Researcher: The target is a bacterial DUF192 domain-containing protein: MSRFFSGSIAACISLLAFGLPACSAEPRVIISTKSGAERAIHVEIADTPAKRELGLQHRRELGDDRGMLFLFPAEAVQTFWMKNTPISLDMIFIGGDRKIVGIVQQAVPYSTATLSVGAPSQFVLEIKGGLASAKGIEVGNGVRFEGISTEGIKQ

The starting minibinder is: ENADLSPGERLRLFRKKVRYLARQLESAYENYLEMLEEAPGDAEEITDLFIGVLEFVAENLRQAYEALTAQ

Co-folded model of the target and the binder:
């Protein structure tokens, strides 16, 4: 007869048996600036159509080291907007080769006008507006992903 | 960066920024009207959000003017 609490002794059981995310580090995007500084952004992942559509809508706060990483299955010219988005964002467009190809800075809250950089990208990092400049993040900077799977991304 | 630009190039960038902000503000205003229509009972909160948008755009215009007139 199994005890009610026999599985509660090990957090590993909860991780393995009850659908905890894969045992990966919290997702981070690491940007290497021209100065040699590395900038770490802890991210929520938008890797499905529904998550990408929701984005950061209704988000009233975003920490200085927090963001959202949008994952697309292939390179294309990506378009975004600020619909239902109460805080300004910087949108950092990243090519499939993991280099920054364009930045939309200080996007206007609640605007429904489409935004793009005109160059193909496969990943887009959104952070609080103004932080790309403050952190020295520029086109051409290299990007690494930690704790992030880029395989099996749904259309 | 801006310090290396001619007065004419600074003016061109300023005009581009102003046009961009104007288009974005117009779209935000249209969204604001739509929000008011959909939730008229929340009009005060929705209007406060849009006032925040106006303040954001005004600050961006101020920064653009500072870049235009950098000494």

Modeller: All the structures and outcomes discussed here are computed predictions, not measurements.

Researcher: Is the binder with L49F predicted to be weaker or stronger?

Modeller: Weaker. In the binder's second helix, Leu49 rests against the target's Tyr110. Phenylalanine keeps that contact and also reaches the target's Arg60, so the contacts alone don't explain the setback. The starting design remains the template, the best design so far, on which each variant is built.

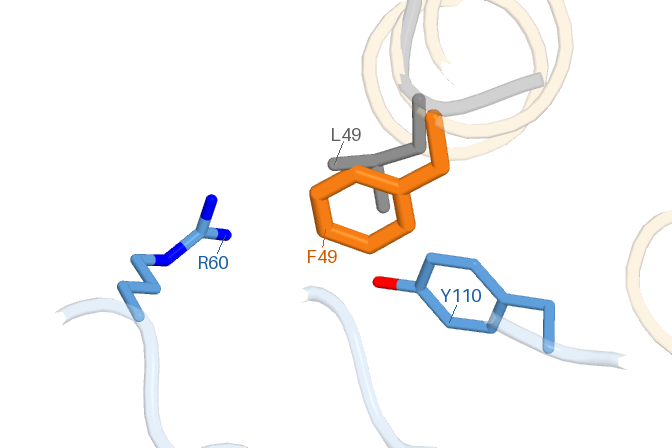
L49F beside target Arg60 and Tyr110, with the old side chain in gray, the new one in orange and target residues in blue. These views use one predicted model apiece and draw its polar contacts as dashes; only those that persist from model to model count as bonds in the text.

Researcher: Is the N31Q variant predicted to improve on the template?

Modeller: Yes, it is an improvement. Asn31, in the binder's first helix, hydrogen-bonds to the backbone of target Tyr110 and touches Thr112. Glutamine instead lies against target Lys83 and Tyr110 and hydrogen-bonds to both the backbone and side chain of Asn84. Its extra methylene probably brings the amide within reach of that neighbouring loop. N31Q joins the template.

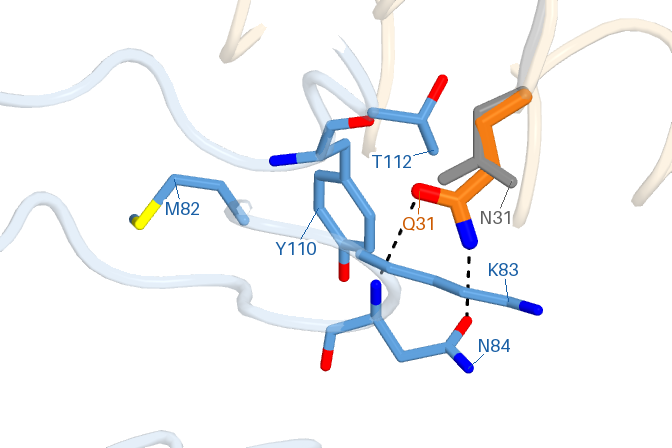
N31Q with target Lys83, Asn84, Tyr110 and Thr112.

Researcher: Does L21V weaken or strengthen the modelled grip on the target?

Modeller: It weakens it. Leu21 in the first helix only grazes the target's Val108, and valine has no lasting target contact. Valine is shorter and less suited to a helix, and either property might account for the loss. Leu21 stays.

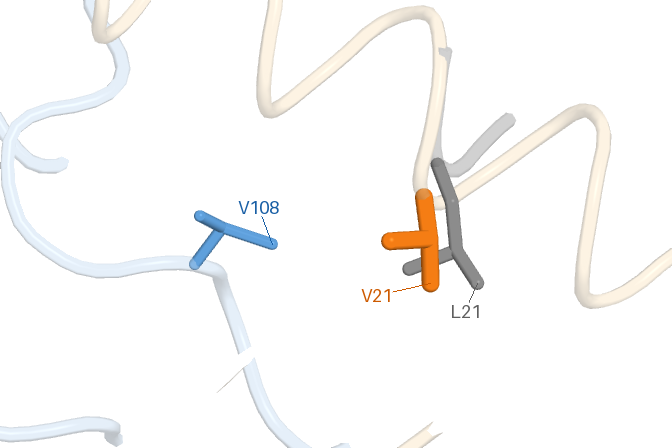
L21V with target Val108.

Researcher: Weaker or stronger in the predictions: the binder with A28Q?

Modeller: Far weaker. Ala28 in the first helix sits against target Tyr110 and Ser111. With glutamine, the binder cannot be placed reliably on the target, so there are no new contacts to interpret. A space that suits a methyl group may be too tight for a long polar side chain. The template keeps alanine.

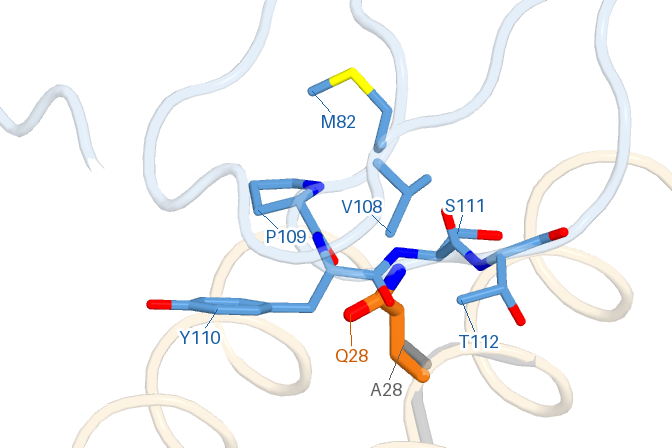
A28Q laid onto the template's pose, with target residues including Tyr110 and Ser111.

Researcher: Is F56Y expected to be an improvement?

Modeller: No, a large step backward. Phe56 in the second helix nestles among target Ser88, Gln106, Val108 and Pro109. Tyrosine adds a hydrogen bond to Ser88 but loses Gln106, and binder Val53 comes away from Pro109. Accommodating the hydroxyl seems to disturb more packing than the bond repays, so Phe56 stays.

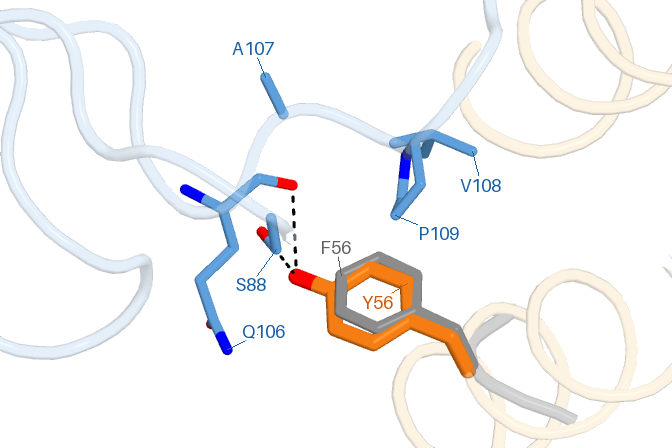
F56Y with target Ser88, Gln106, Val108 and Pro109.

Researcher: Does E45A loosen or tighten the predicted grip?

Modeller: Neither, it is essentially unchanged. Glu45 in the second helix forms a salt bridge with target Arg60, whereas alanine makes no consistent contact. Salt bridges open to water often contribute little, which may be the case here. The mutation is not carried forward.

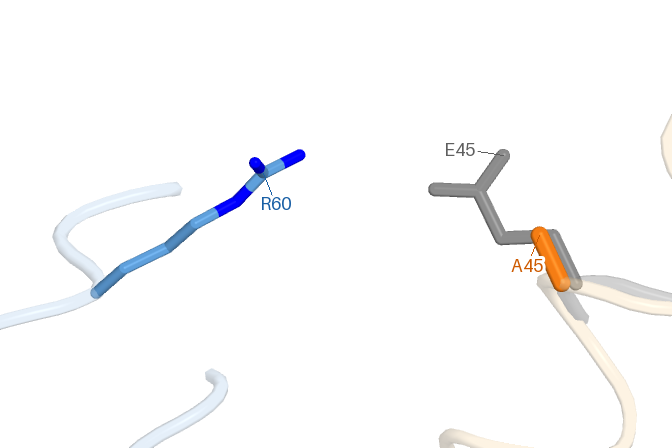
E45A with target Arg60.

Researcher: And with F56E, is the computed binding weaker or stronger?

Modeller: Much weaker. Glutamate touches and hydrogen-bonds to target Ser88, but gives up the ring's contacts with Gln106, Val108 and Pro109. New contacts from binder Ser27 to target Thr112 and binder Val57 to target Val108 do not compensate. Together with the tyrosine variant, this suggests the patch prefers a wholly nonpolar ring to a partner for Ser88. Phenylalanine is retained.

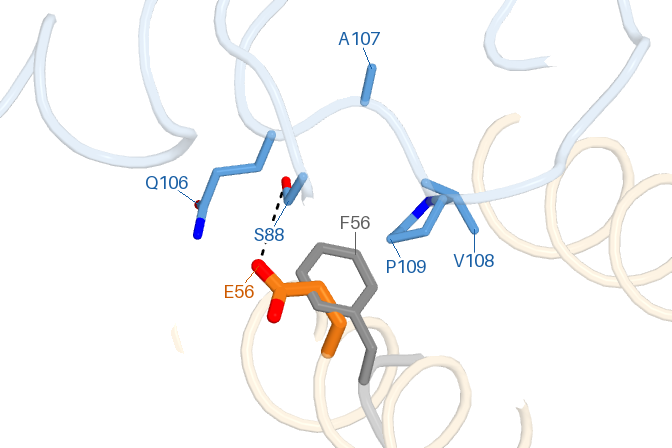
F56E with target Ser88, Gln106, Val108 and Pro109.

Researcher: Do the predictions put Q63R ahead of the template?

Modeller: No, they are roughly equal. Gln63, late in the second helix, just brushes target Gln106, and arginine finds no stable partner. The position appears too peripheral for this swap to matter, and the template is unchanged.

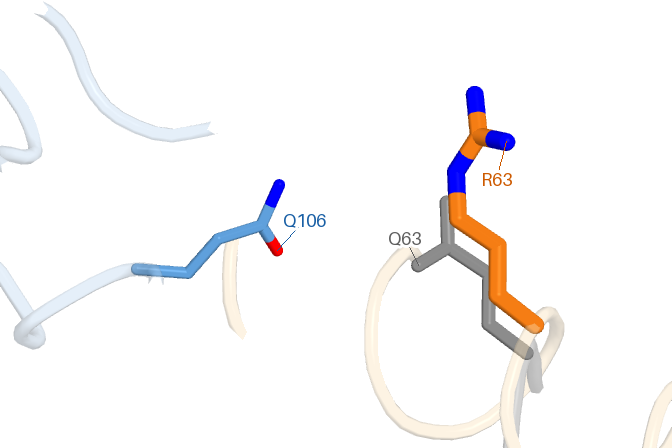
Q63R with target Gln106.

Researcher: Is Q31S expected to weaken or strengthen the binder's hold?

Modeller: To weaken it. Serine hydrogen-bonds to the backbone of target Tyr110 but lacks glutamine's contacts with Lys83 and Asn84, presumably because it is too short. Packing thins elsewhere too: binder Ala28 and Val53 both lose target Tyr110, and Val53 also loses Pro109. Gln31 stays.

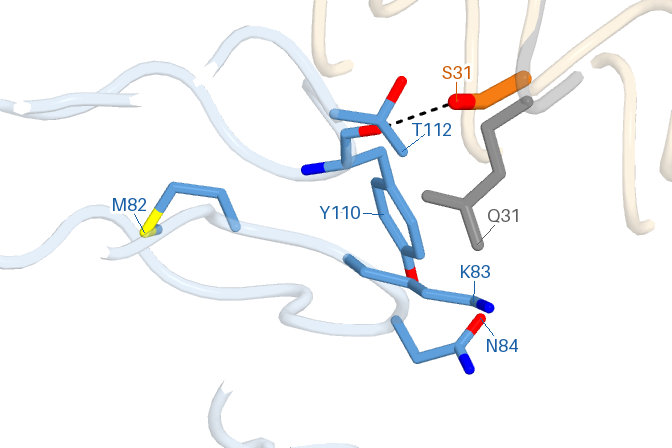
Q31S with target Lys83, Asn84 and Tyr110.

Researcher: Is the binder with A28I modelled as weaker or stronger?

Modeller: Far weaker. Isoleucine keeps alanine's contact with target Ser111 but trades Tyr110 for Val108. The surrounding interface rearranges: among other changes, binder Phe50 meets target Tyr110, while binder Val53 leaves target Pro109 and the salt bridge to target Arg60 breaks. As with glutamine, the likely problem is bulk where the helix lies close to the target. Ala28 remains.

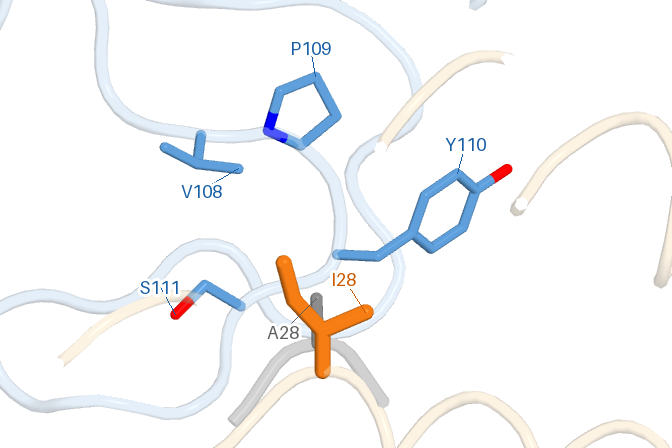
A28I with target Val108, Pro109, Tyr110 and Ser111.

Researcher: Is the Q24V variant a predicted improvement?

Modeller: No, a major step backward. Gln24 in the first helix lies against target Val108 and Ser111, and hydrogen-bonds to Ser111 through both its backbone and its side chain. The valine variant has no trustworthy bound arrangement. A short, branched side chain cannot supply the amide's hydrogen bond, so it plausibly removes an anchor. Gln24 is kept.

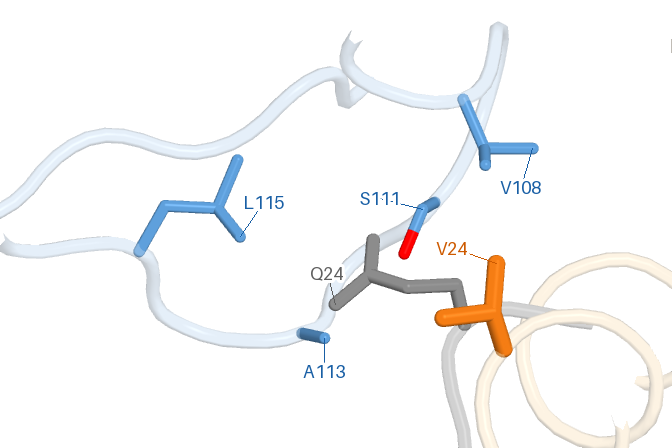
Q24V with target Val108, Ser111, Ala113 and Leu115.

Researcher: Does N60Q weaken or strengthen the computed grip?

Modeller: It strengthens it. Asn60 in the second helix only skims target Gln106, while glutamine settles against it. The longer side chain seems to close a gap while keeping the same polar chemistry. N60Q enters the template alongside N31Q.

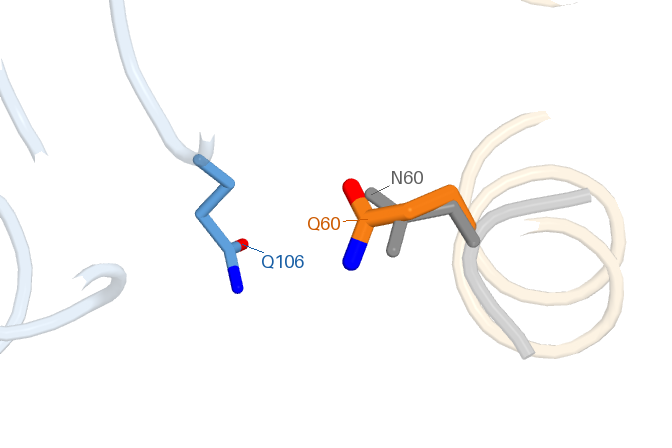
N60Q with target Gln106.

Researcher: Weaker or stronger, as predicted: the binder with V53A?

Modeller: Weaker. Val53 in the second helix presses against the rings of target Pro109 and Tyr110. Alanine loses Tyr110 and hardly reaches Pro109, probably leaving that nonpolar surface poorly covered. Valine stays.

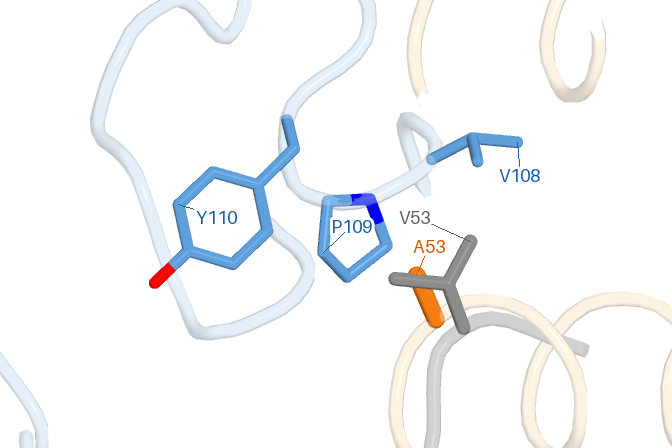
V53A with target Val108, Pro109 and Tyr110.

Researcher: Is Y20F predicted to do better than the template?

Modeller: No, about the same. Either ring at this first-helix position rests on target Leu115, and in the variant binder Gln24 touches Leu115 as well. The hydroxyl appears dispensable, but with no clear gain the template keeps Tyr20.

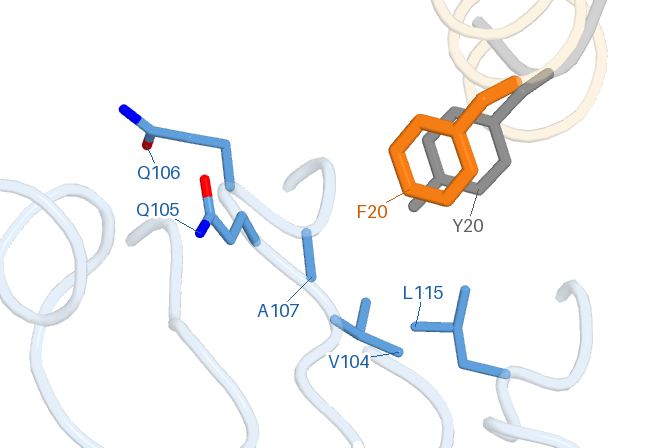
Y20F with target residues including Val104, Gln106 and Leu115.

Researcher: Does S27G loosen or tighten the modelled hold?

Modeller: It tightens it. Ser27 in the first helix touches target Ser111 and Ala113 and hydrogen-bonds to Thr112 and the Ala113 backbone. Glycine uses its own backbone to bond to both the backbone and side chain of Thr112. Binder Glu30 gains a hydrogen bond to that threonine and binder Gln24 reaches target Leu115, although binder Ala28 and Met35 lose target Tyr110. Glycine usually destabilizes a helix, but here it may let the two backbones draw closer. S27G is carried forward.

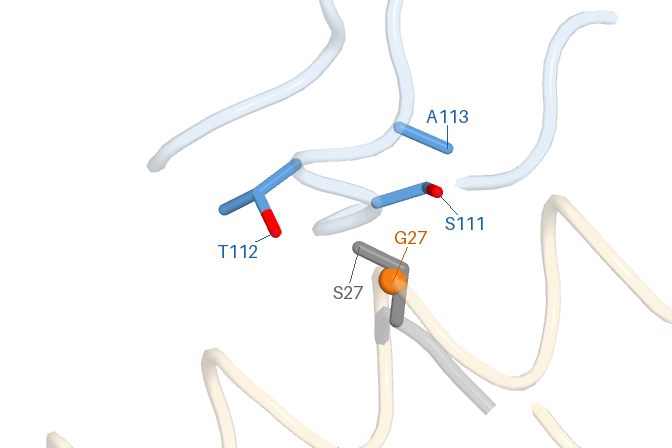
S27G with target Ser111, Thr112 and Ala113.

Researcher: With G27V, is the expected binding weaker or stronger?

Modeller: Much weaker. Valine contacts target Ser111, Thr112 and Ala113, and binder Ala28 and Met35 regain target Tyr110. However, the hydrogen bonds from binder Gly27 and Glu30 to target Thr112 disappear, and binder Gln24 loses its backbone bond to target Ser111 and its contact with Leu115. The branched side chain probably wedges the helix away from the loop. Gly27 stays.

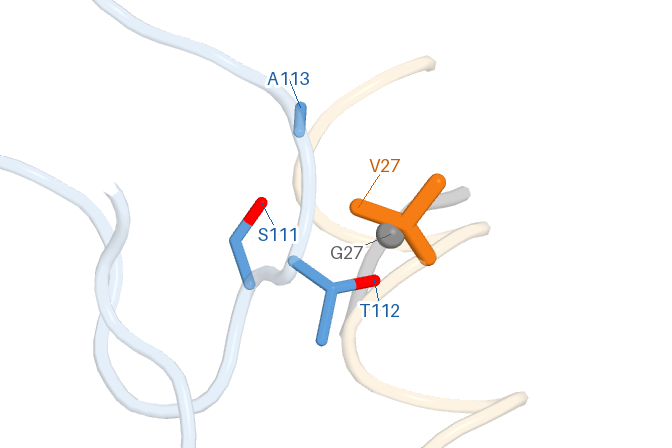
G27V with target Ser111, Thr112 and Ala113.

Researcher: Does R23T improve on the template in the predictions?

Modeller: No, they are roughly level. Arg23 in the first helix leans on target Ala113, which threonine only just reaches. That contact seems to contribute little, and the template keeps arginine.

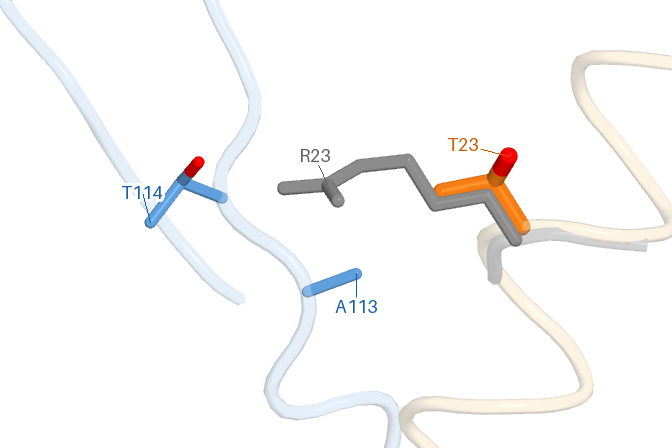
R23T with target Ala113 and Thr114.

Researcher: Does Q31N weaken or strengthen the predicted grip?

Modeller: Neither, it is essentially unchanged. Asparagine keeps the hydrogen bonds to target Asn84 and the contact with Tyr110, while trading packing against Lys83 and Asn84 for Thr112. Binder Glu34 gains a salt bridge to target Lys83, and binder Ala28 and Met35 touch target Tyr110 again. In the starting design, Asn31 did not bond to Asn84. The template now carries Gly27 and Gln60, and may sit so that the shorter amide can reach. Engaging Asn84 thus seems to matter more than length itself. Gln31 is retained.

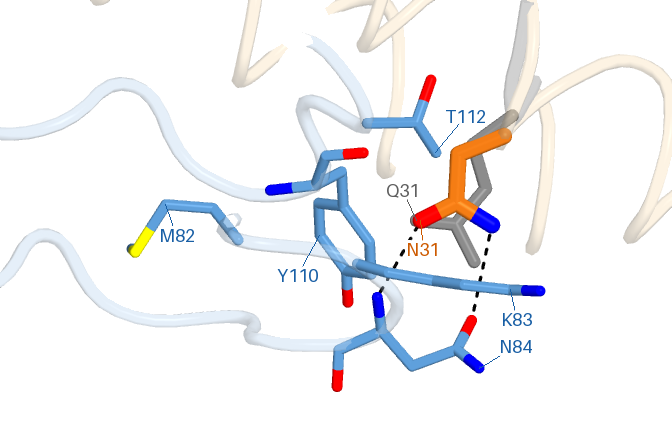
Q31N with target Lys83, Asn84, Tyr110 and Thr112.

Researcher: Which design comes out best overall?

Modeller: The one combining S27G, N31Q and N60Q, which is predicted to bind far better than the start and has a confidently modelled interface: ENADLSPGERLRLFRKKVRYLARQLEGAYEQYLEMLEEAPGDAEEITDLFIGVLEFVAEQLRQAYEALTAQ

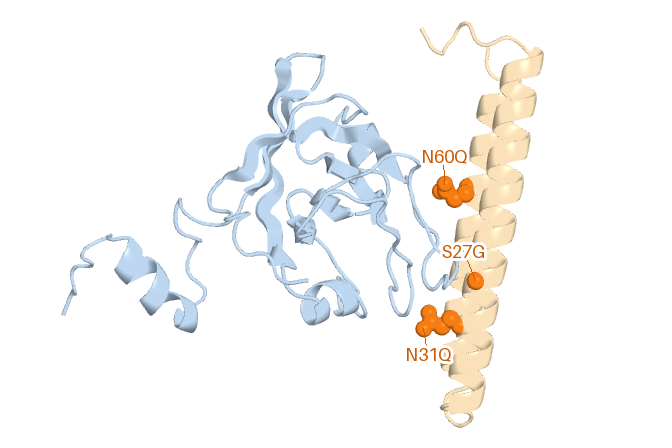
The whole final complex, with the target in pale blue, the binder in pale orange and the side chains that differ from the start as orange spheres.

Researcher: What does this target want from a binder?

Modeller: The predictions favor two helices fitted closely around the target loop from Gln105 to Leu115. On the binder's first helix, they favor glutamine at 24 to bond with target Ser111, glycine at 27 to meet Thr112 backbone to backbone, and a small alanine at 28. Position 31 does best with an amide that reaches target Asn84, which glutamine does in both settings examined. At 20, tyrosine and phenylalanine serve about equally against target Leu115.

On the second helix, they favor nonpolar side chains over target Val108, Pro109 and Tyr110: leucine at 49, valine at 53 and phenylalanine at 56. Glutamine at 60 extends the contact with target Gln106. The swaps at binder positions 23, 45 and 63 make little difference.

The largest predicted penalties come from putting bulk at binder positions 27 or 28, replacing Gln24 with valine, or adding a hydroxyl or charge at 56, even when that brings a new hydrogen bond. Shortening Leu21 or Val53, enlarging Leu49 to phenylalanine and placing serine at 31 are also disfavored.